# Fitting a minibinder to a fungal NAD(P)-binding protein

The site on this NAD(P)-binding protein from leotiomyceta posed a mixed chemical problem. A strand offered backbone groups for hydrogen bonding, while the surrounding surface set greasy side chains beside positively charged ones.

Target sequence, possibly one domain of the protein: MPYASTSSMAGKVIAITGGASGIGLATAKLLASRGASLSLADVSEEGLKAALEMIRSEHDIEIMTFALDVRKPEQVNAWIKETVSKFGKLDGAANIAGVIPKNIGQGGIAEVEDEEWDFIIGVNLTGVMHCMRAQMRSIADGGSIVNAASIAGLQGRANNAAYSASKHGVIGLTKSGAKEMGHRGVRVNSFAP

Starting 63-residue minibinder: DDEFEFEFNRNGEFYIFDFRFHPDDRDPGDNGDKRERRRRFLAEVIAIALGDDEDIKDLLLRQ

In silico complex, binder last:
Amino acid sequence: MPYASTSSMAGKVIAITGGASGIGLATAKLLASRGASLSLADVSEEGLKAALEMIRSEHDIEIMTFALDVRKPEQVNAWIKETVSKFGKLDGAANIAGVIPKNIGQGGIAEVEDEEWDFIIGVNLTGVMHCMRAQMRSIADGGSIVNAASIAGLQGRANNAAYSASKHGVIGLTKSGAKEMGHRGVRVNSFAP
Amino acid sequence: DDEFEFEFNRNGEFYIFDFRFHPDDRDPGDNGDKRERRRRFLAEVIAIALGDDEDIKDLLLRQ
Repeated sequence: MPYASTSSMAGKVIAITGGASGIGLATAKLLASRGASLSLADVSEEGLKAALEMIRSEHDIEIMTFALDVRKPEQVNAWIKETVSKFGKLDGAANIAGVIPKNIGQGGIAEVEDEEWDFIIGVNLTGVMHCMRAQMRSIADGGSIVNAASIAGLQGRANNAAYSASKHGVIGLTKSGAKEMGHRGVRVNSFAP
Repeated sequence: DDEFEFEFNRNGEFYIFDFRFHPDDRDPGDNGDKRERRRRFLAEVIAIALGDDEDIKDLLLRQ
């Protein structure tokens, strides 16, 4: 059971991808309740508008939204630049945006379609790299980056190769970033639901 | 029951911690919110990761 947190997030600026729904929105709400300033990114402009209104109705914090596709590095760079312009800094980030195949592809690797592969890798892996790159260039010393992986990033999954590969890659990115950023006190971690 | 693994980097070392989410099977009359409780649990894990290193250590030692 979670305990009442003694950690206030007041004064911290946290960037979140996938912030319009699901785990990303739940994270945004929790951090807002602890006083964080938020920069929410998602592909869904409509979802971001709803999330913004909901969070503002419940919490007195500073918040911005930015509609983007994580596959487009220029959009990700603009998002982080705008975040720093608005808030003066970046203290942490949660890279939660991703796609989950609705139905497992009917075939194994021998039947993978290149376009589906490129889409899944592009969002789940390349998109995380784009976000980490922009965030690491701006993040304050002592900051923290957390990436959404999956149990599929720790174990292989038959007939789900692109997803499993993307999530193994996220864990690889996390470990590489952790080794690079340790000298600045920046932590880079992942969680694997 | 879902199990979640969290990779925690502390001082250049990596640790894997298992977090176990137990939906309450005895929760009367509310079968629609297990996904929401799961999302809230994951949000707590993410918040721990984003917090101070000492807060992460203190919280995990209470498990």

All structures and binding outcomes described here were computed, and none was measured.

The binder's first strand paired with target Ser190 and Ala192, and its first helix lay across target Ile23, Thr27, Leu30 and Phe191. Each design added mutations to the running best, initially this starting sequence, and was compared with it.

## The strand edge and the first helix

The first design combined F4A, E5Y, N9T and R38H, and was predicted to bind about as tightly as the start. Binder Tyr5 reached target Ile151, but its backbone hydrogen bond disappeared, as did the contacts of binder Phe4 with target Pro193 and binder Asn9 with target Ala178 and Asn189. Gains and losses may have cancelled.

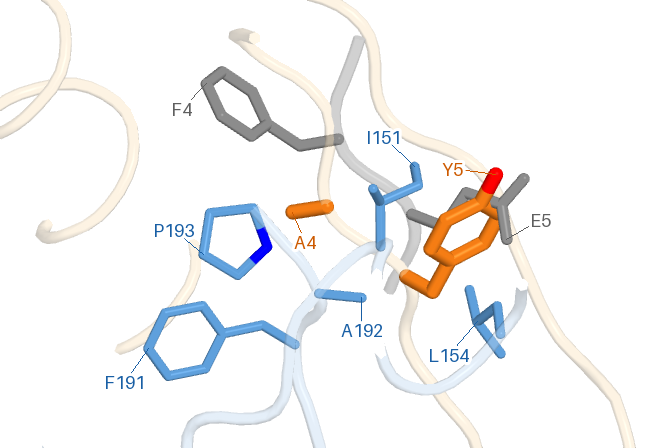
E5Y and F4A near target Ile151, Leu154 and Pro193, with old side chains gray, new ones orange and target residues blue. Only one of the repeated predictions is pictured each time, with dashes for its possible hydrogen bonds; the text goes by what most predictions agree on, which may be fewer bonds.

With F14Y, E44L, L50H and L59W, the binder was predicted to bind more weakly, and could not be placed reliably. Its Leu50, ending the first helix, had nestled against target Gly92, Ala93, Ser144 and Val146, a pocket that may suit polar histidine poorly. E44L also removed the charge that had paired with target Arg34.

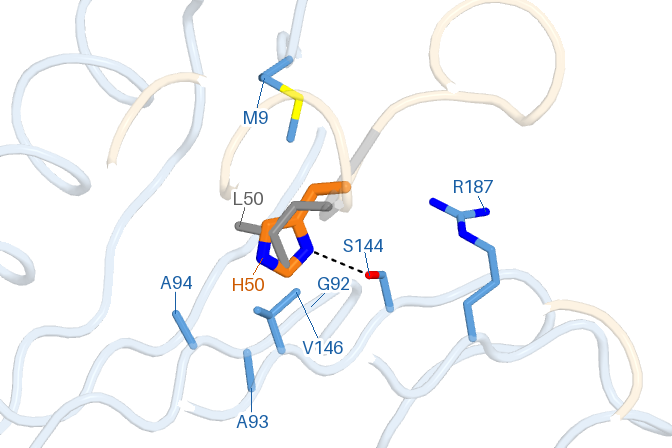
L50H beside target Ala93, Ser144 and Val146.

F8S, E44Y, A49Y and L50Q gave a design predicted to bind far more weakly. Its position was uncertain, but binder Ala49 and Leu50 had both touched target Val146, so crowding from tyrosine and burial of polar glutamine were plausible causes.

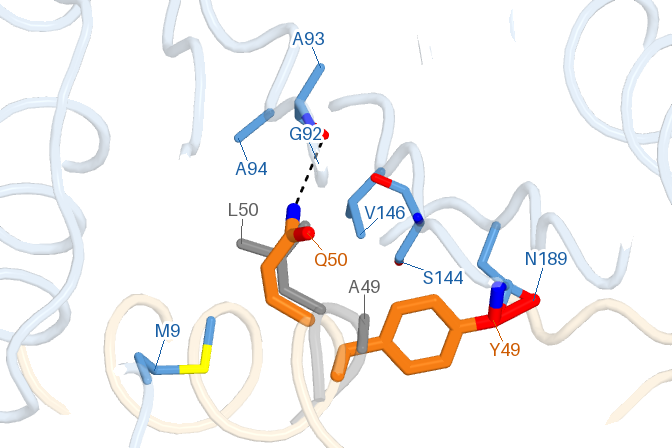
L50Q and A49Y near target Ser144, Val146 and Asn189.

The design carrying E5P, L42Y, A43E and I46L was also predicted to bind far more weakly, with no dependable geometry. Proline lacks the backbone NH used in strand pairing and may have disturbed the bond to target Ala192. Glutamate brought bulk and charge where binder Ala43 had fitted against target Ala26, Thr27 and Leu30.

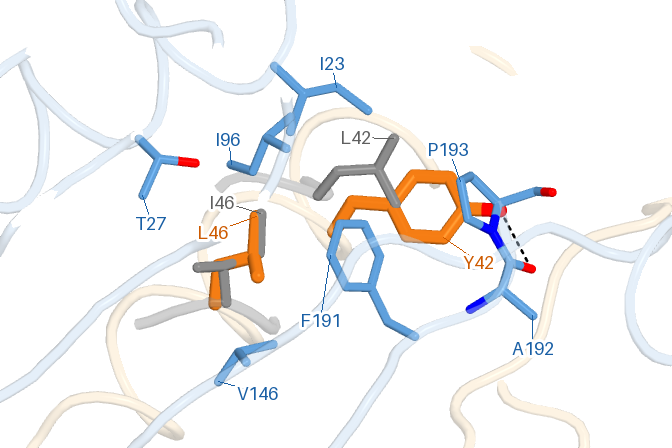
I46L and L42Y near target Ile23, Thr27 and Phe191.

E5L, R38Q and E44H left predicted binding essentially unchanged. Binder Leu5 kept the backbone bond and added target Ile151. Binder His44 still touched target Leu30 but made no salt bridge to Arg34, suggesting that the bridge was dispensable.

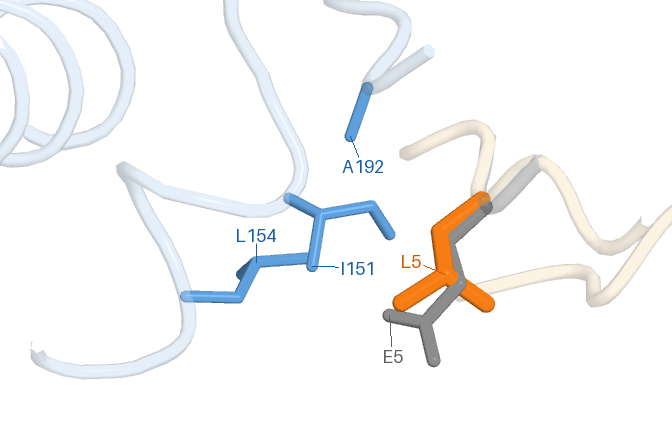
E5L beside target Ile151, Leu154 and Ala192.

Combining E5Y, E7F, I46V and D53E likewise made little predicted difference. Binder Phe7 traded a salt bridge with target Lys175 for contact with Leu154 and Ile171, while binder Val46 kept isoleucine's partners. A greasier strand appeared to be tolerated.

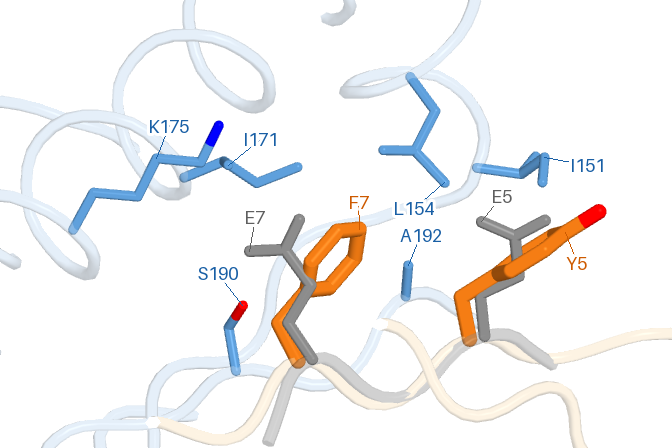
E7F and E5Y among target Ile151, Leu154, Ile171 and Lys175.

## The pocket at the helix end and its surroundings

After F6T, E7D, E44A and L50V, the design was predicted to bind more weakly and had no trustworthy placement. Every mutation shortened a contacting side chain. Binder Thr6 probably covered less of the target strand than phenylalanine had, and binder Val50 may have underfilled its pocket.

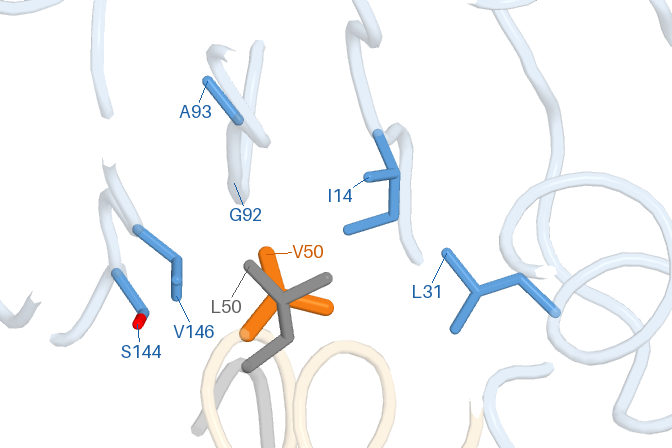
L50V near target Gly92, Ala93 and Val146.

A design with E5M, F8H, A43Y and G51Y was predicted to bind much more weakly. No convincing complex emerged. Tyrosine may have been too large for binder Ala43's seat against the target helix, and replacing flexible binder Gly51 may have strained a loop that hydrogen-bonded to target Arg187.

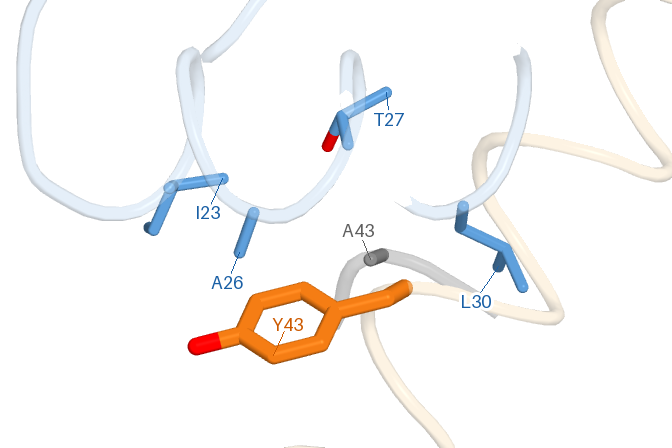
A43Y beside target Ala26, Thr27 and Leu30.

Predicted binding held level with N9Y, R39Y, L50I and L59I. Binder Ile50 exchanged leucine's packing partners for target Ile14, suggesting that an equally large nonpolar residue could serve. Both new tyrosines kept the earlier contacts, with position 9 adding target Lys179 and position 39 adding target Ile23.

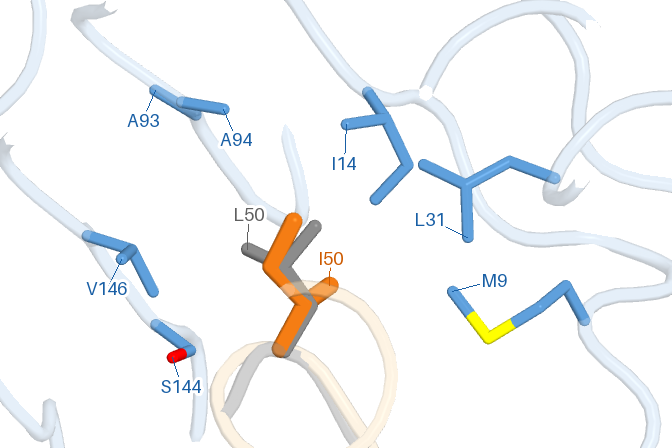
L50I near target Ile14, Ala93 and Val146.

E5P, E7Y, L42E and L50G produced a binder predicted to bind far more weakly, its placement unresolved. Glycine left no side chain for the pocket, glutamate put charge where binder Leu42 had met target Ile23 and Pro193, and proline again threatened strand pairing. Any of these could have contributed.

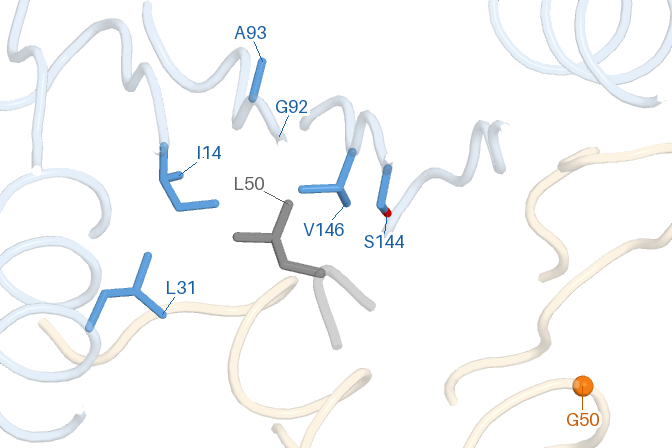
L50G, laid onto the earlier design's pose, near target Ala93, Ser144 and Val146.

## The helix face over target Phe191

With E5Y, R39N, L42V and L59Y, the design was predicted to bind more tightly and became the running best. Binder Tyr5 covered target Ile151 and Leu154 while keeping its backbone bond. Binder Asn39 met target Ile23, binder Val42 reached target Phe191, and binder Tyr59 made no lasting contact. E5Y had already appeared in designs with unchanged predictions, so it could not take the credit alone.

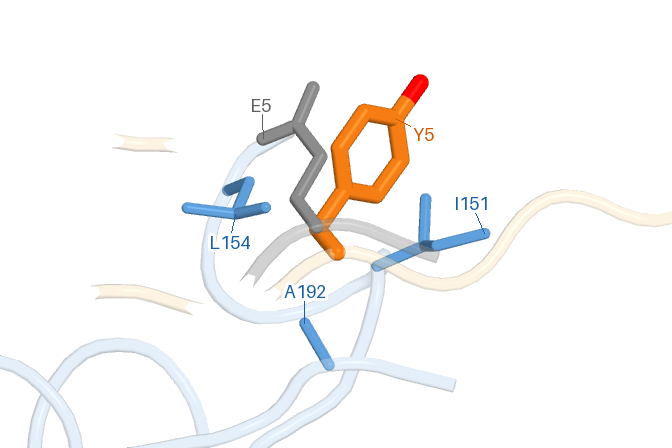
E5Y beside target Ile151, Leu154 and Ala192.

On this new background, F8T, N39E, I46Y and L50E yielded a design predicted to bind far more weakly. Its arrangement was uncertain. Burying binder Glu50 beside target Val146 was probably costly, and binder Tyr46 may have crowded target Thr27 and Phe191.

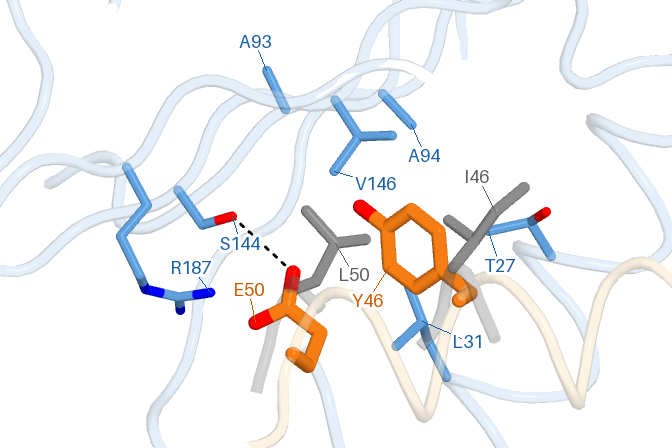
I46Y and L50E near target Thr27, Ser144 and Val146.

The binder bearing E7G, I46M and R62L was predicted to bind more weakly. Its Gly7 kept the backbone bond but lost target Lys175, and glycine generally destabilizes strands. Its Met46 left target Thr27 for Ile96 and Val146, perhaps a poorer fit.

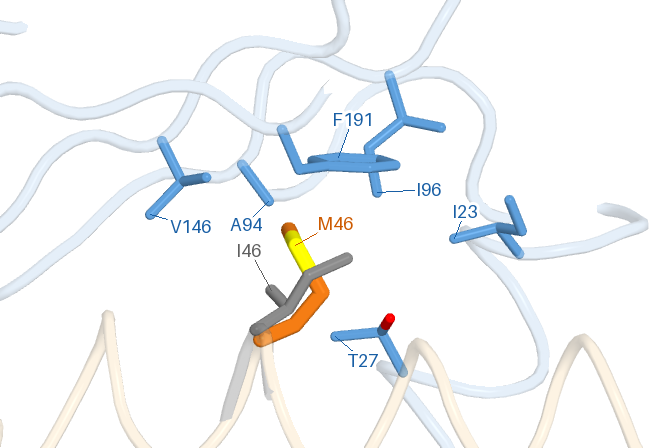
I46M among target Thr27, Ile96, Val146 and Phe191.

F41W, I46F and R62Q also weakened predicted binding. Binder Phe46 spread onto target Ile23, Ile96, Val146 and Ala148 but left Thr27, while binder Glu7 lost some contact with target Lys175 and Ser190. The large ring may have gained partners at the expense of fit elsewhere.

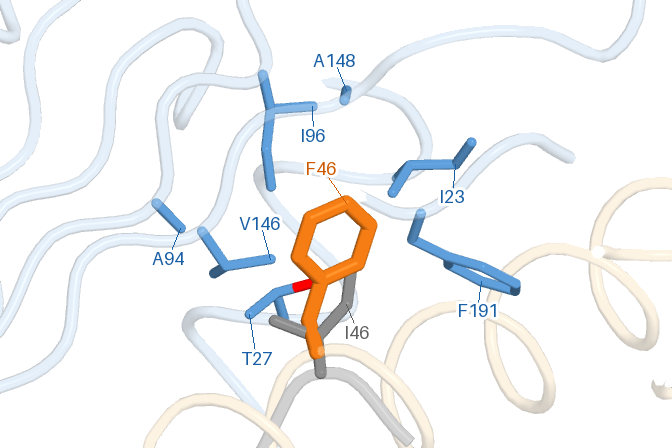
I46F among target Ile23, Ile96, Ala148 and Phe191.

Given R10H, F14D, R38F and E44D, the design was predicted to bind more weakly. On the second strand, binder Asp14 gave up phenylalanine's packing against target Lys175 and Lys179, despite its complementary charge. Binder Asp44 only grazed target Leu30 and Arg34. New contact between binder Phe38 and target Pro193 apparently did not compensate.

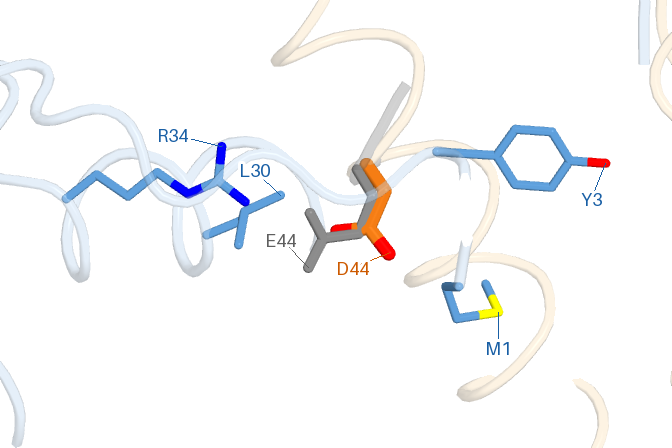
E44D near target Tyr3, Leu30 and Arg34.

## The strand's side chains and the neighbouring helix

E7L, I46V and I56L made a design predicted to bind more tightly, and all were carried into the running best. Binder Leu7 exchanged the salt bridge to target Lys175 for packing against Leu154 and Ile171, keeping its backbone bond. Binder Val46 retained target Thr27 and Phe191, while binder Leu56 only brushed the target. Covering the nonpolar patch plausibly helped, although no design isolated E7L, and Phe7 had reached the same patch without a net gain.

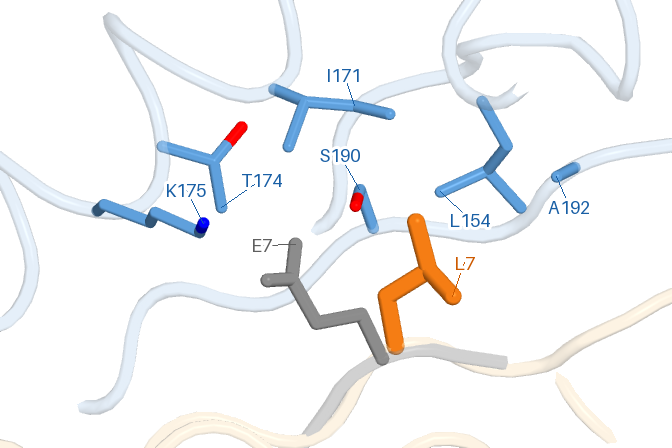
E7L among target Leu154, Ile171, Lys175 and Ser190.

The design with L7I, F8Y, E44K and V46L was predicted to bind about as tightly as the running best, and was not kept. Binder Ile7 lost target Leu154 and Ile171 but gained Phe191, and binder Leu46 swapped target Thr27 for Val146. Even reversing the charge at binder position 44 was tolerated in this combination.

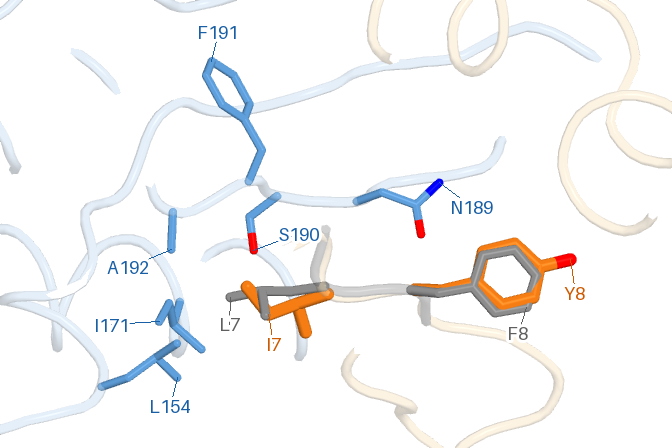
L7I and F8Y near target Leu154, Ile171, Asn189 and Phe191.

Y5I, F6R, N39V and D55V led to a binder predicted to bind far more weakly. It shifted on the target, its positions 5 and 6 lost contact, and its Tyr15 now paired with target Ser190. Binder Val39 still touched target Ile23, so the strand mutations, especially arginine replacing a nonpolar ring, seemed the likelier cause.

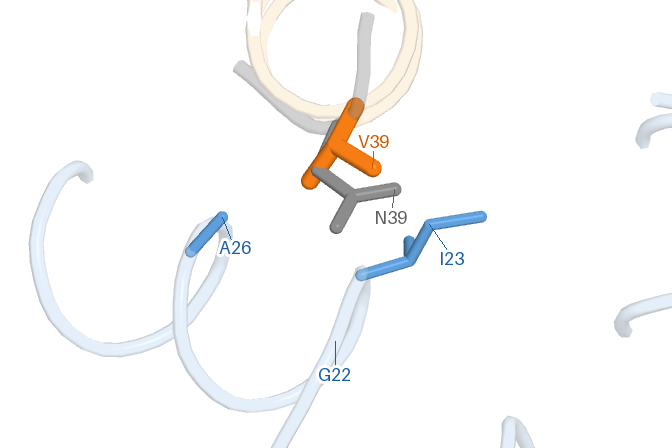
N39V beside target Gly22, Ile23 and Ala26.

## The whole interface

The best design overall carried E5Y, E7L, R39N, L42V, I46V, I56L and L59Y, and was predicted to bind far more tightly than the start.

Final sequence: DDEFYFLFNRNGEFYIFDFRFHPDDRDPGDNGDKRERRNRFVAEVVAIALGDDEDLKDYLLRQ

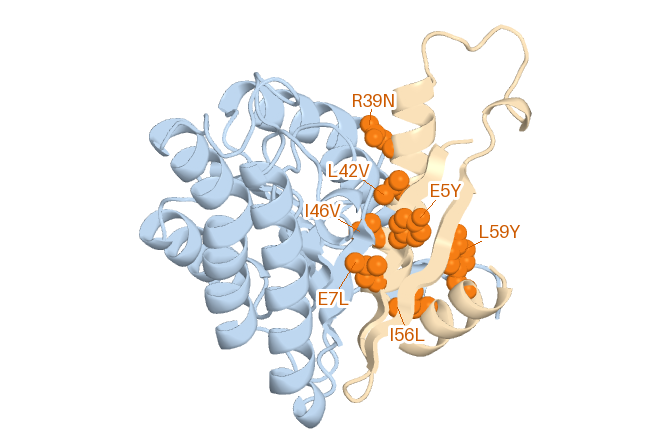
The final complex, with the target pale blue, the binder pale orange and side chains that differ from the start as orange spheres.

The predictions favored a binder strand paired with target Ser190 and Ala192, with binder Tyr5 and Leu7 covering target Ile151, Leu154 and Ile171, and phenylalanines retained at binder positions 6 and 14. On the binder's helix, they favored compact nonpolar residues: valine at 42, alanine at 43 and 49, a branched aliphatic residue at 46, and leucine or isoleucine at 50. Salt bridges to target Lys175 and Arg34 appeared optional.

Because mutations always came in groups, these preferences remained inferences. The predictions argued against proline or glycine in the pairing strand, polar replacements for binder Phe6 or Phe14, bulky or charged residues at 42 and 43, aromatic rings or methionine at 46, and small or polar residues at 50.